Target, phosphocarrier protein HPr: MKIRLNDSTDATEIVSIANRFKNCDIDAQFGRYVIDLKSILGVLSFGLPKDIDINIMGPEIDIEIFNKAIKKWRV

Starting antibody Fv, numbered sequentially along each chain: VH: QVQLVQSGAEVKKPGASVKVSCKAFGYTFTKYTIHWVRQAPGQGLEWVGWINPKSGNTNYAQKFQGRVTMTRDTSISTAYMELSRLRSDDTAVYYCAREVGFASPSDIWGQGTMVTVSS VL: DIQMTQSPSSVSASVGDRVTIACRASESIDVFLNWYQQRPGKAPQLLIYAADTLQSGVPSRFSGSGSGTDFTLTINSLQPEDFATYYCQQNSSDTPTFGGGTKLEIK

The predicted pose of the binder on its target:
């Protein structure tokens, strides 16, 4: 749910993972700003490093797999 | 009740084409990607390609690029794989399989279609 | 394409044995690794997805582990129905690929 991205390498990797989930809507939020986690430009616009909230909507199996894939960034 | 049913076995000569059908039952056909996977006798599984039934978008393994065409007819919930310029090493069982999501496994497989290519 | 190397290619074992099958990816595939079982004359069936999650209805004697490049399927206390061929498959990219398979034979 809440994750820390440290640098552009993290941003590139998580955007790549998010783009695997074509049946899901995945939002990243910091304060009032909400962006599409599938957008590398959106993620970089937060100014890294940053702790951000991830919200995913879609099929339950996709949500399960996504959460497992991003676990390494969880705070 | 959820199943994929494939067309029957085919015998072809080298240089011909074959078109295998895969009809979906018991679910919304356009919501799930269809993969095609083949298995030559006594050999392992080899991915051929996938089709998104909603958009019609496809992706083929490099080995088959230029010889394979995947299509679908959403009105009858059916996916097709056509392989042209057949060779004897195209002899295999061809499976269709449903993917739940693009990062998800293939959970439902068709029964397979044997395609034999011989002189 | 991401190459999947599976070992051993075959193994002979007895009912009740513990068997371990390895799968290695040529580059990191995170947790996007699936295991399939194929009985003779049948279509493959999903056993494990996302490296270690059992598909519904799969007996608990099957387990998966690993992430990144090195993955393992373990079958505890083999049963007669477990003698089959096992395939790993990555779906980390838009071009999924299978391992070469491991044939598990009765001794």
């Amino acid at each position: 749910m809440k994750i820390r991205l440290n640098d552009s390498t993290d941003a590139t990797e998580i955007v790549s993972i998010a783009n695997r989930f074509k049946n899901c809507d995945i939002d990243a939020q910091f304060g009032r700003y909400v962006i599409d986690l599938k957008s590398i430009l959106g993620v970089l616009s937060f100014g890294l490093p940053k702790d951000i909230d991830i919200n995913i909507m879609g099929p339950e199996i996709d949500i399960e797999i996504f959460n497992k894939a991003i676990k390494k960034w969880r705070v | 009740q959820v199943q994929l049913v494939q067309s029957g076995a085919e015998v072809k000569k080298p240089g011909a084409s074959v078109k295998v059908s895969c009809k979906a039952f018991g679910y919304t056909f356009t919501k799930y990607t269809i993969h095609w996977v083949r298995q030559a006798p006594g050999q392992g599984l080899e991915w051929v390609g996938w089709i998104n039934p909603k958009s019609g978008n496809t992706n083929y393994a490099q080995k088959f690029q230029g010889r394979v065409t995947m299509t679908r007819d959403t009105s009858i919930s059916t996916a097709y794989m056509e392989l042209s310029r057949l060779r004897s090493d195209d002899t295999a069982v061809y499976y269709c399989a449903r993917e739940v999501g693009f990062a998800s496994p293939s959970d439902i497989w068709g029964q397979g279609t044997m395609v034999t290519v011989s002189s | 394409d991401i190459q999947m190397t599976q070992s051993p290619s075959s193994v002979s074992a007895s009912v009740g044995d513990r068997v371990t099958i390895a799968c290695r990816a040529s580059e990191s595939i995170d947790v996007f690794l699936n295991w399939y079982q194929q009985r003779p004359g049948k279509a493959p069936q999903l056993l494990i997805y996302a490296a270690d999650t059992l598909q519904s209805g799969v007996p608990s004697r099957f387990s998966g582990s690993g992430s990144g490049t090195d993955f393992t399927l373990t079958i505890n206390s083999l049963q007669p129905e477990d003698f089959a061929t096992y395939y790993c498959q990555q779906n980390s990219s838009d071009t999924p690929t299978f391992g070469g398979g491991t044939k598990l034979e009765i001794k």

All structures and changes in binding described here are computed predictions rather than measurements.

Q: Light T53, in CDR-L2, hydrogen-bonds to target K68. Is the light T53S variant expected to keep, gain or lose binding?

A: It is likely to gain binding, and it becomes the working design. Serine drops a methyl group but keeps the hydroxyl and the bond to target K68. The contacts alone do not explain the gain.

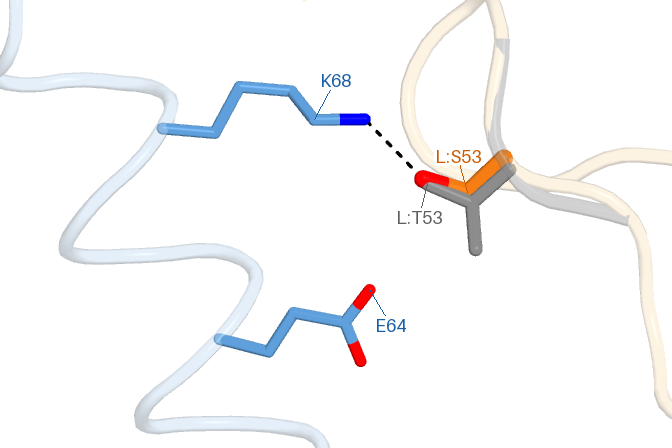
Light T53S beside target E64 and K68, with the old side chain gray, the new one orange and target residues blue. These views use one predicted model apiece and draw its polar contacts as dashes; some don't hold up in repeat predictions, and the text doesn't count them.

Q: Light V31, in CDR-L1, rests against target K68 and A69. What's the likely effect of light V31I?

A: Likely no real change, so valine stays. Isoleucine reaches the same two residues, while light F32 loses contact with target A69 and light A50 stops packing against target K68. The extra carbon may nudge its neighbors aside without adding anything useful.

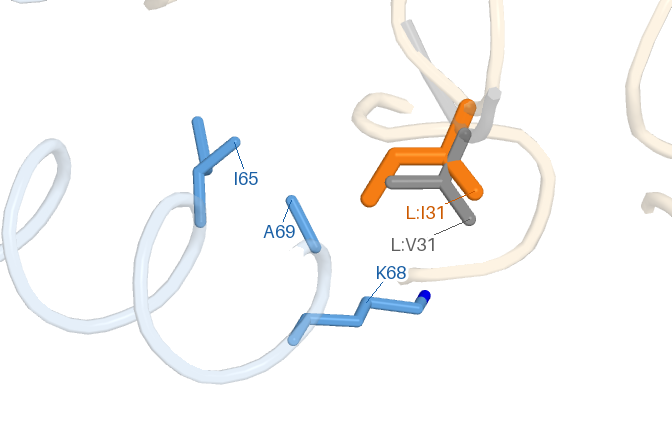
Light V31I with target I65, K68 and A69.

Q: Heavy F102, in CDR-H3, lies against target K22, while light S93, in CDR-L3, has no lasting target contact. Do heavy F102L and light S93T together make the binder stickier?

A: Yes, it is predicted to be stickier, and both substitutions carry forward. Leucine only grazes target R20, threonine finds no steady partner, and light D94 loses its salt bridge to target K22. These contacts do not account for the gain, and the trial cannot separate the two substitutions.

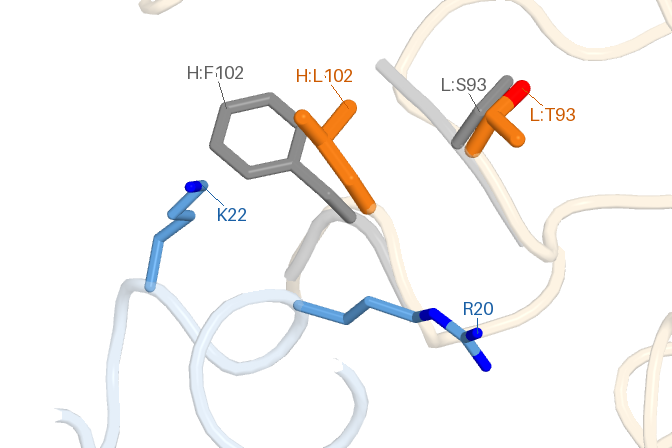
Heavy F102L and light S93T with target R20 and K22.

Q: Heavy S104, in CDR-H3, hydrogen-bonds to target D62. Should we expect heavy S104T to keep, gain or lose binding?

A: Expect a large loss, so serine stays. Threonine trades the hydrogen bond for packing against target I61 and I65. Heavy V100 loses its contacts with target N23 and P59, and heavy A103 comes away from target R20. In this working design, the added methyl appears to shift the loop.

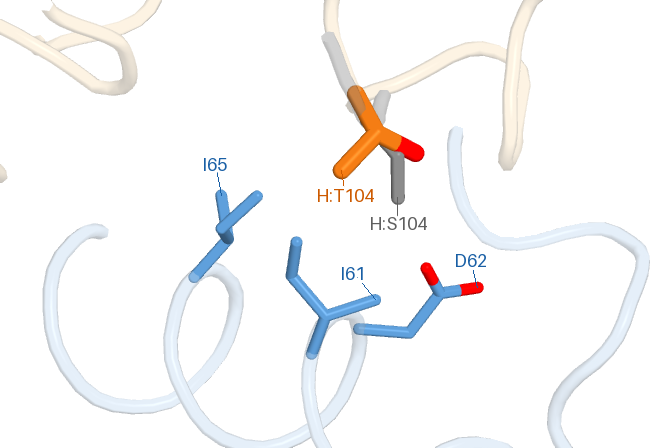
Heavy S104T with target I61, D62 and I65.

Q: Heavy N57, in CDR-H2, makes no consistent contact with the target. What's the likely effect of heavy N57D?

A: Likely a loss in binding, and the substitution is dropped. Aspartate makes no consistent contact either. Its negative charge might act at a distance or disturb the loop, but the contacts offer no explanation.

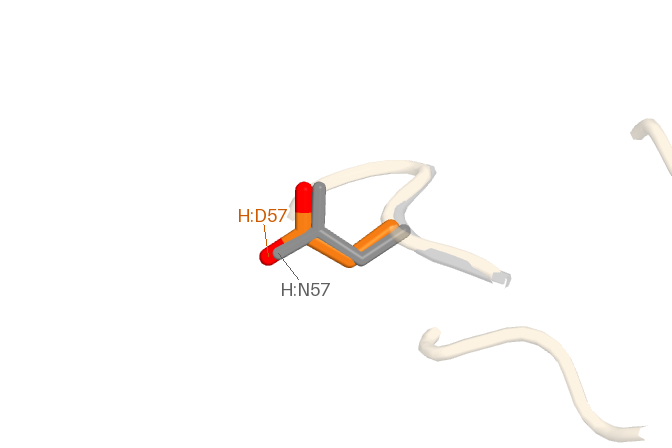
Heavy N57D, with no target residue near enough to draw.

Q: Heavy S104 still has its hydrogen bond to target D62. Does heavy S104I make the binder stickier?

A: No, it is predicted to be far less sticky, and serine remains. The variant cannot be placed reliably on the target, so its contacts are unknown. Isoleucine is bulkier and lacks a hydroxyl, which plausibly suits a tight spot beside an aspartate poorly.

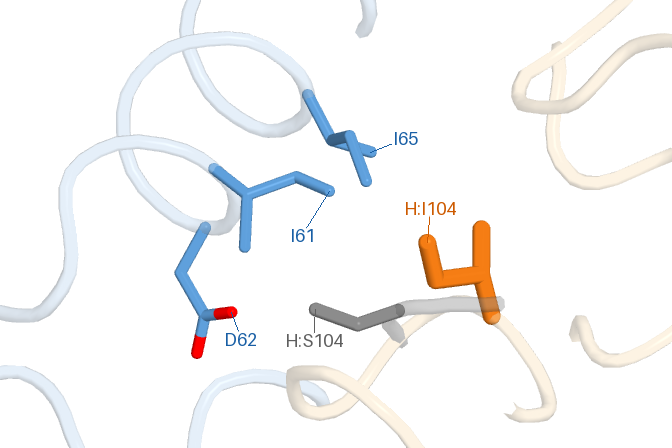
Heavy S104I with target I61, D62 and I65.

Q: Light F32, in CDR-L1, nestles among target R20, F21, I65 and A69. Is light F32Y expected to keep, gain or lose binding?

A: It is likely to lose a great deal, so phenylalanine is retained. No trustworthy bound arrangement emerges. Tyrosine adds only a hydroxyl, but burying that polar group in a largely hydrophobic patch without a partner could be costly.

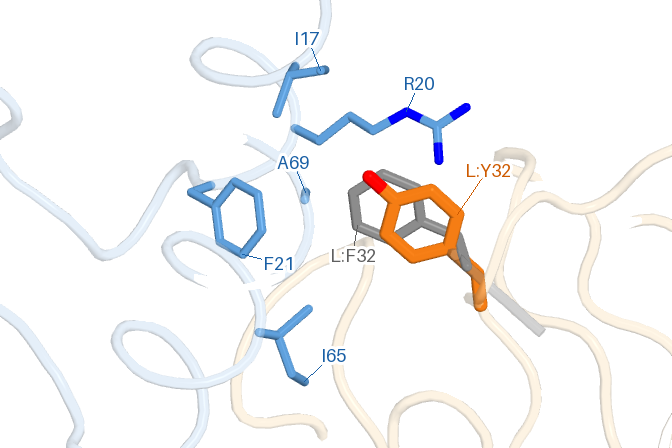
Light F32Y with target I17, R20, F21, I65 and A69.

Q: Heavy T33, in CDR-H1, has no stable contact with the target. What's the likely effect of heavy T33Y?

A: Likely a large gain in binding, and tyrosine joins the working design. It brushes target K22, and light D94 regains its salt bridge to that lysine, although heavy V100 loses contact with target I61. The longer aromatic side chain may help hold the lysine in place, since so light a touch hardly explains the gain alone.

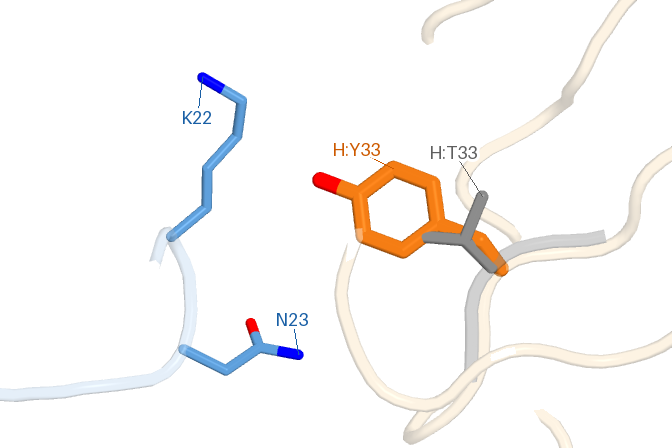
Heavy T33Y with target K22 and N23.

Q: Light S92, in CDR-L3, hydrogen-bonds through its backbone to target R20. Does light S92K make the binder stickier?

A: No, it is predicted to be about equally sticky, and the working design is unchanged. Lysine makes the same bond to target R20. Because that bond uses the main chain, the side chain probably has some freedom to vary.

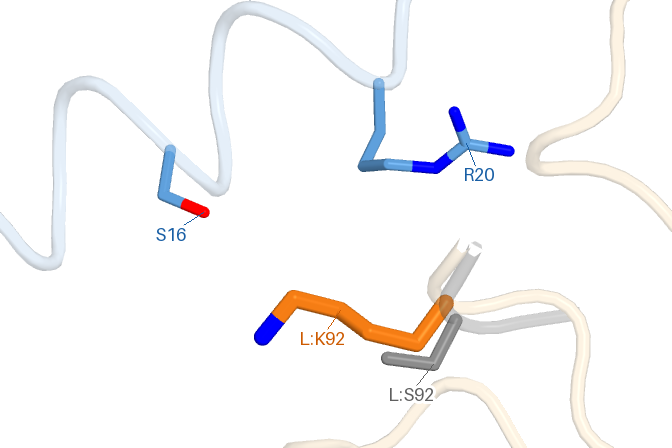
Light S92K with target S16 and R20.

Q: Light S53 now hydrogen-bonds to target E64 and K68, and light S92 has its backbone bond to target R20. Should light S53Q with light S92E keep, gain or lose binding?

A: The pair is likely to lose binding, and neither is kept. Glutamate preserves the backbone bond, but glutamine only skims target E64 and K68, and light A50 loses its backbone bond to that lysine. Glutamine may be too long for this network, though the glutamate's charge could also be responsible.

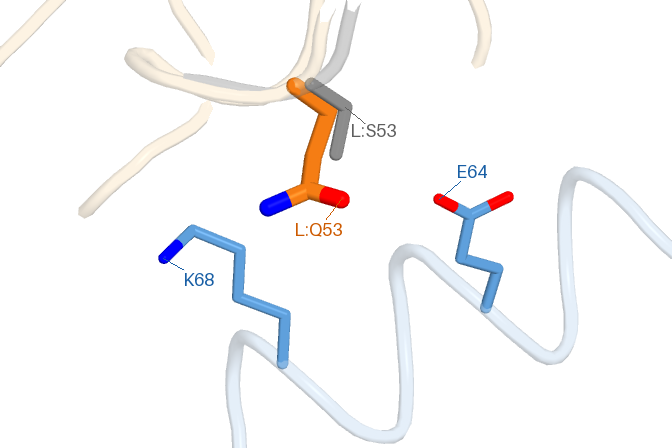
Light S53Q with target E64 and K68.

Q: Light D30, in CDR-L1, sits near the similarly charged target E13. In CDR-L3, the light S92 backbone bonds to target R20, and light T95 has no regular target contact. What's the likely effect of combining light D30N, S92K and T95P?

A: Likely a gain in binding, and all three carry forward. Asparagine packs against target A69 and hydrogen-bonds to its backbone, lysine keeps the bond to target R20, and proline has no regular contact. Heavy L102 gains packing with target R20, as does light F32 with target I17. Light T93 loses a backbone bond to target R20, and light D94 its salt bridge to target K22.

Relief of charge repulsion is a plausible reason, and proline may stiffen its loop. Light S92K changes little alone, but no single substitution can be credited here.

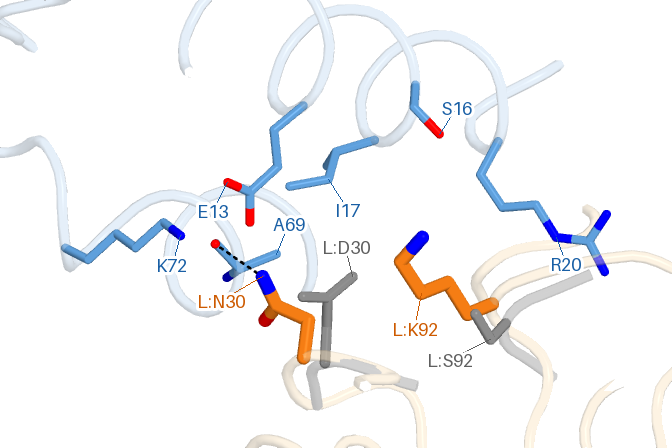
Light D30N and S92K with target E13, S16, I17, R20, A69 and K72.

Q: In the present working design, heavy S104 only lightly touches target I61, D62 and I65. Does heavy S104T make this version stickier?

A: No, it is predicted to be about equally sticky, so serine stays. Threonine packs against all three, but heavy K31 loses its backbone bond to target N23, and heavy Y33 and L102 stop packing against target K22. Gains and losses seem to cancel. The contrast with the earlier threonine trial suggests that a substitution's cost depends on its surroundings.

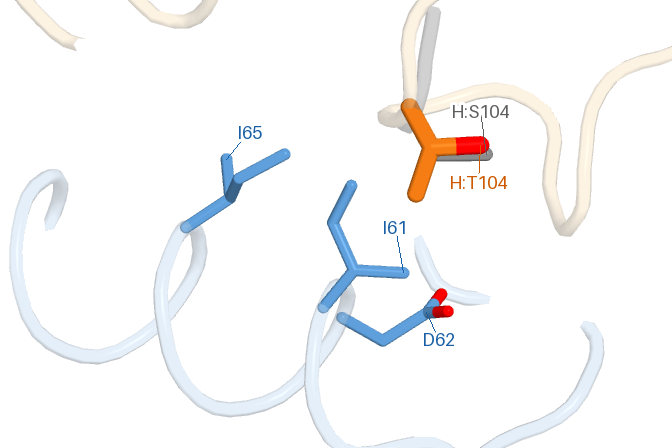
Heavy S104T with target I61, D62 and I65.

Q: Heavy L102 lies against target R20 and K22, with a backbone bond to the arginine. Is heavy L102Q expected to keep, gain or lose binding?

A: It is likely to lose binding, so leucine remains. Glutamine makes the same contacts, which leaves the loss unexplained by them. A nonpolar side chain may simply suit the hydrocarbon stems of arginine and lysine better than an amide does.

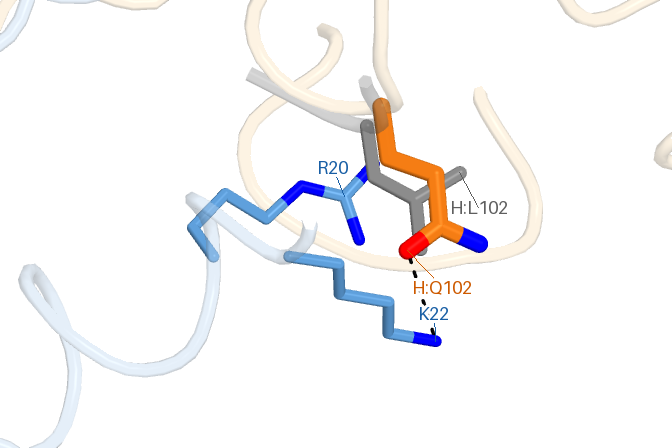
Heavy L102Q with target R20 and K22.

Q: Heavy V100, in CDR-H3, rests on target P59 and bonds through its backbone to target N23. What's the likely effect of heavy V100L?

A: Likely no real change, and valine is kept. Leucine preserves both contacts, suggesting that there is room for a slightly larger aliphatic group but no reward for it.

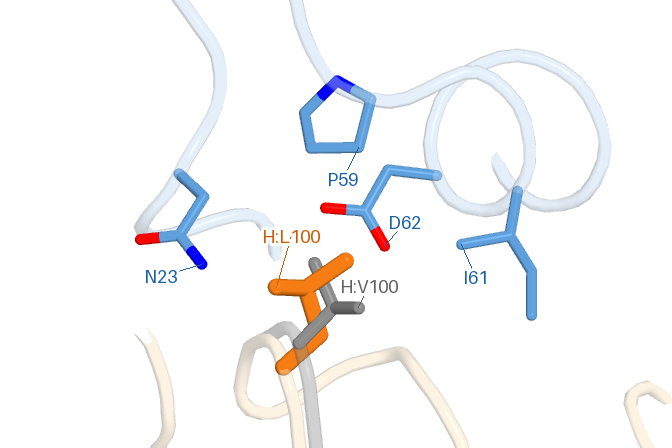
Heavy V100L with target N23, P59, I61 and D62.

Q: Heavy S104 remains in glancing contact with target I61, D62 and I65. Does heavy S104A make the binder stickier?

A: No, it is predicted to be less sticky, and serine stays. Alanine grazes the same residues, but heavy K31 loses its backbone bond to target N23, heavy Y33 its packing with target K22, and heavy L102 its packing with target R20. Small size alone seems insufficient, and the hydroxyl may help seat the loop.

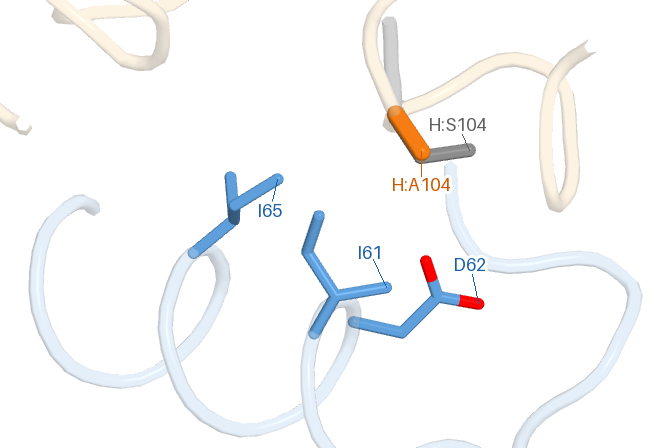
Heavy S104A with target I61, D62 and I65.

The best design overall carries heavy T33Y and F102L with light D30N, T53S, S92K, S93T and T95P. It is predicted to bind far better than the starting design, with a confidently modelled interface.

Final sequence: VH: QVQLVQSGAEVKKPGASVKVSCKAFGYTFTKYYIHWVRQAPGQGLEWVGWINPKSGNTNYAQKFQGRVTMTRDTSISTAYMELSRLRSDDTAVYYCAREVGLASPSDIWGQGTMVTVSS VL: DIQMTQSPSSVSASVGDRVTIACRASESINVFLNWYQQRPGKAPQLLIYAADSLQSGVPSRFSGSGSGTDFTLTINSLQPEDFATYYCQQNKTDPPTFGGGTKLEIK

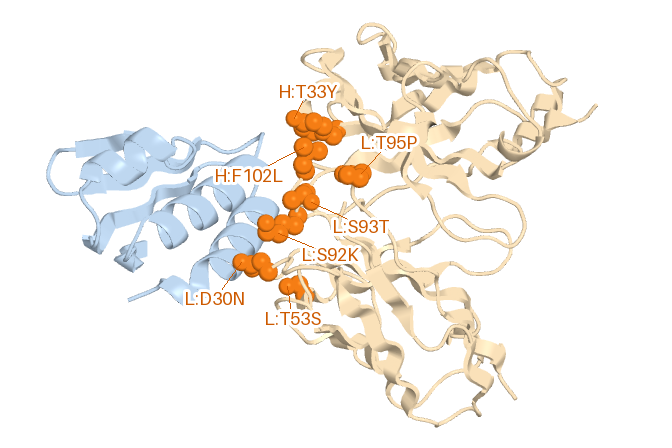
The final complex, with the target pale blue, the binder pale orange and side chains that differ from the start as orange spheres.

The predictions favor a binder that covers the target's hydrophobic patch. Phenylalanine at light 32 meets target I17, F21, I65 and A69, supported by light V31, Y49 and A50 and heavy A103 and P105. Target E64 and K68 suit a short hydroxyl side chain at light 53, with light D52 supplying a salt bridge to the lysine. A neutral amide at light 30, in place of an acid near target E13, belongs to a favored combination.

Around target R20 and K22, the predictions favor tyrosine at heavy 33 and leucine at heavy 102, while light D94 pairs with the arginine. Backbone bonds run from light 91 and 92 to target R20, and from heavy 31 and 100 to target N23. Light 92 accepts serine or lysine, and heavy 100 valine or leucine.

Heavy 104 does most reliably with serine, as threonine is tolerated in only one of two settings. The substitutions to avoid, by these predictions, are isoleucine or alanine there, tyrosine at light 32, glutamine at heavy 102, aspartate at heavy 57, and light S53Q paired with S92E.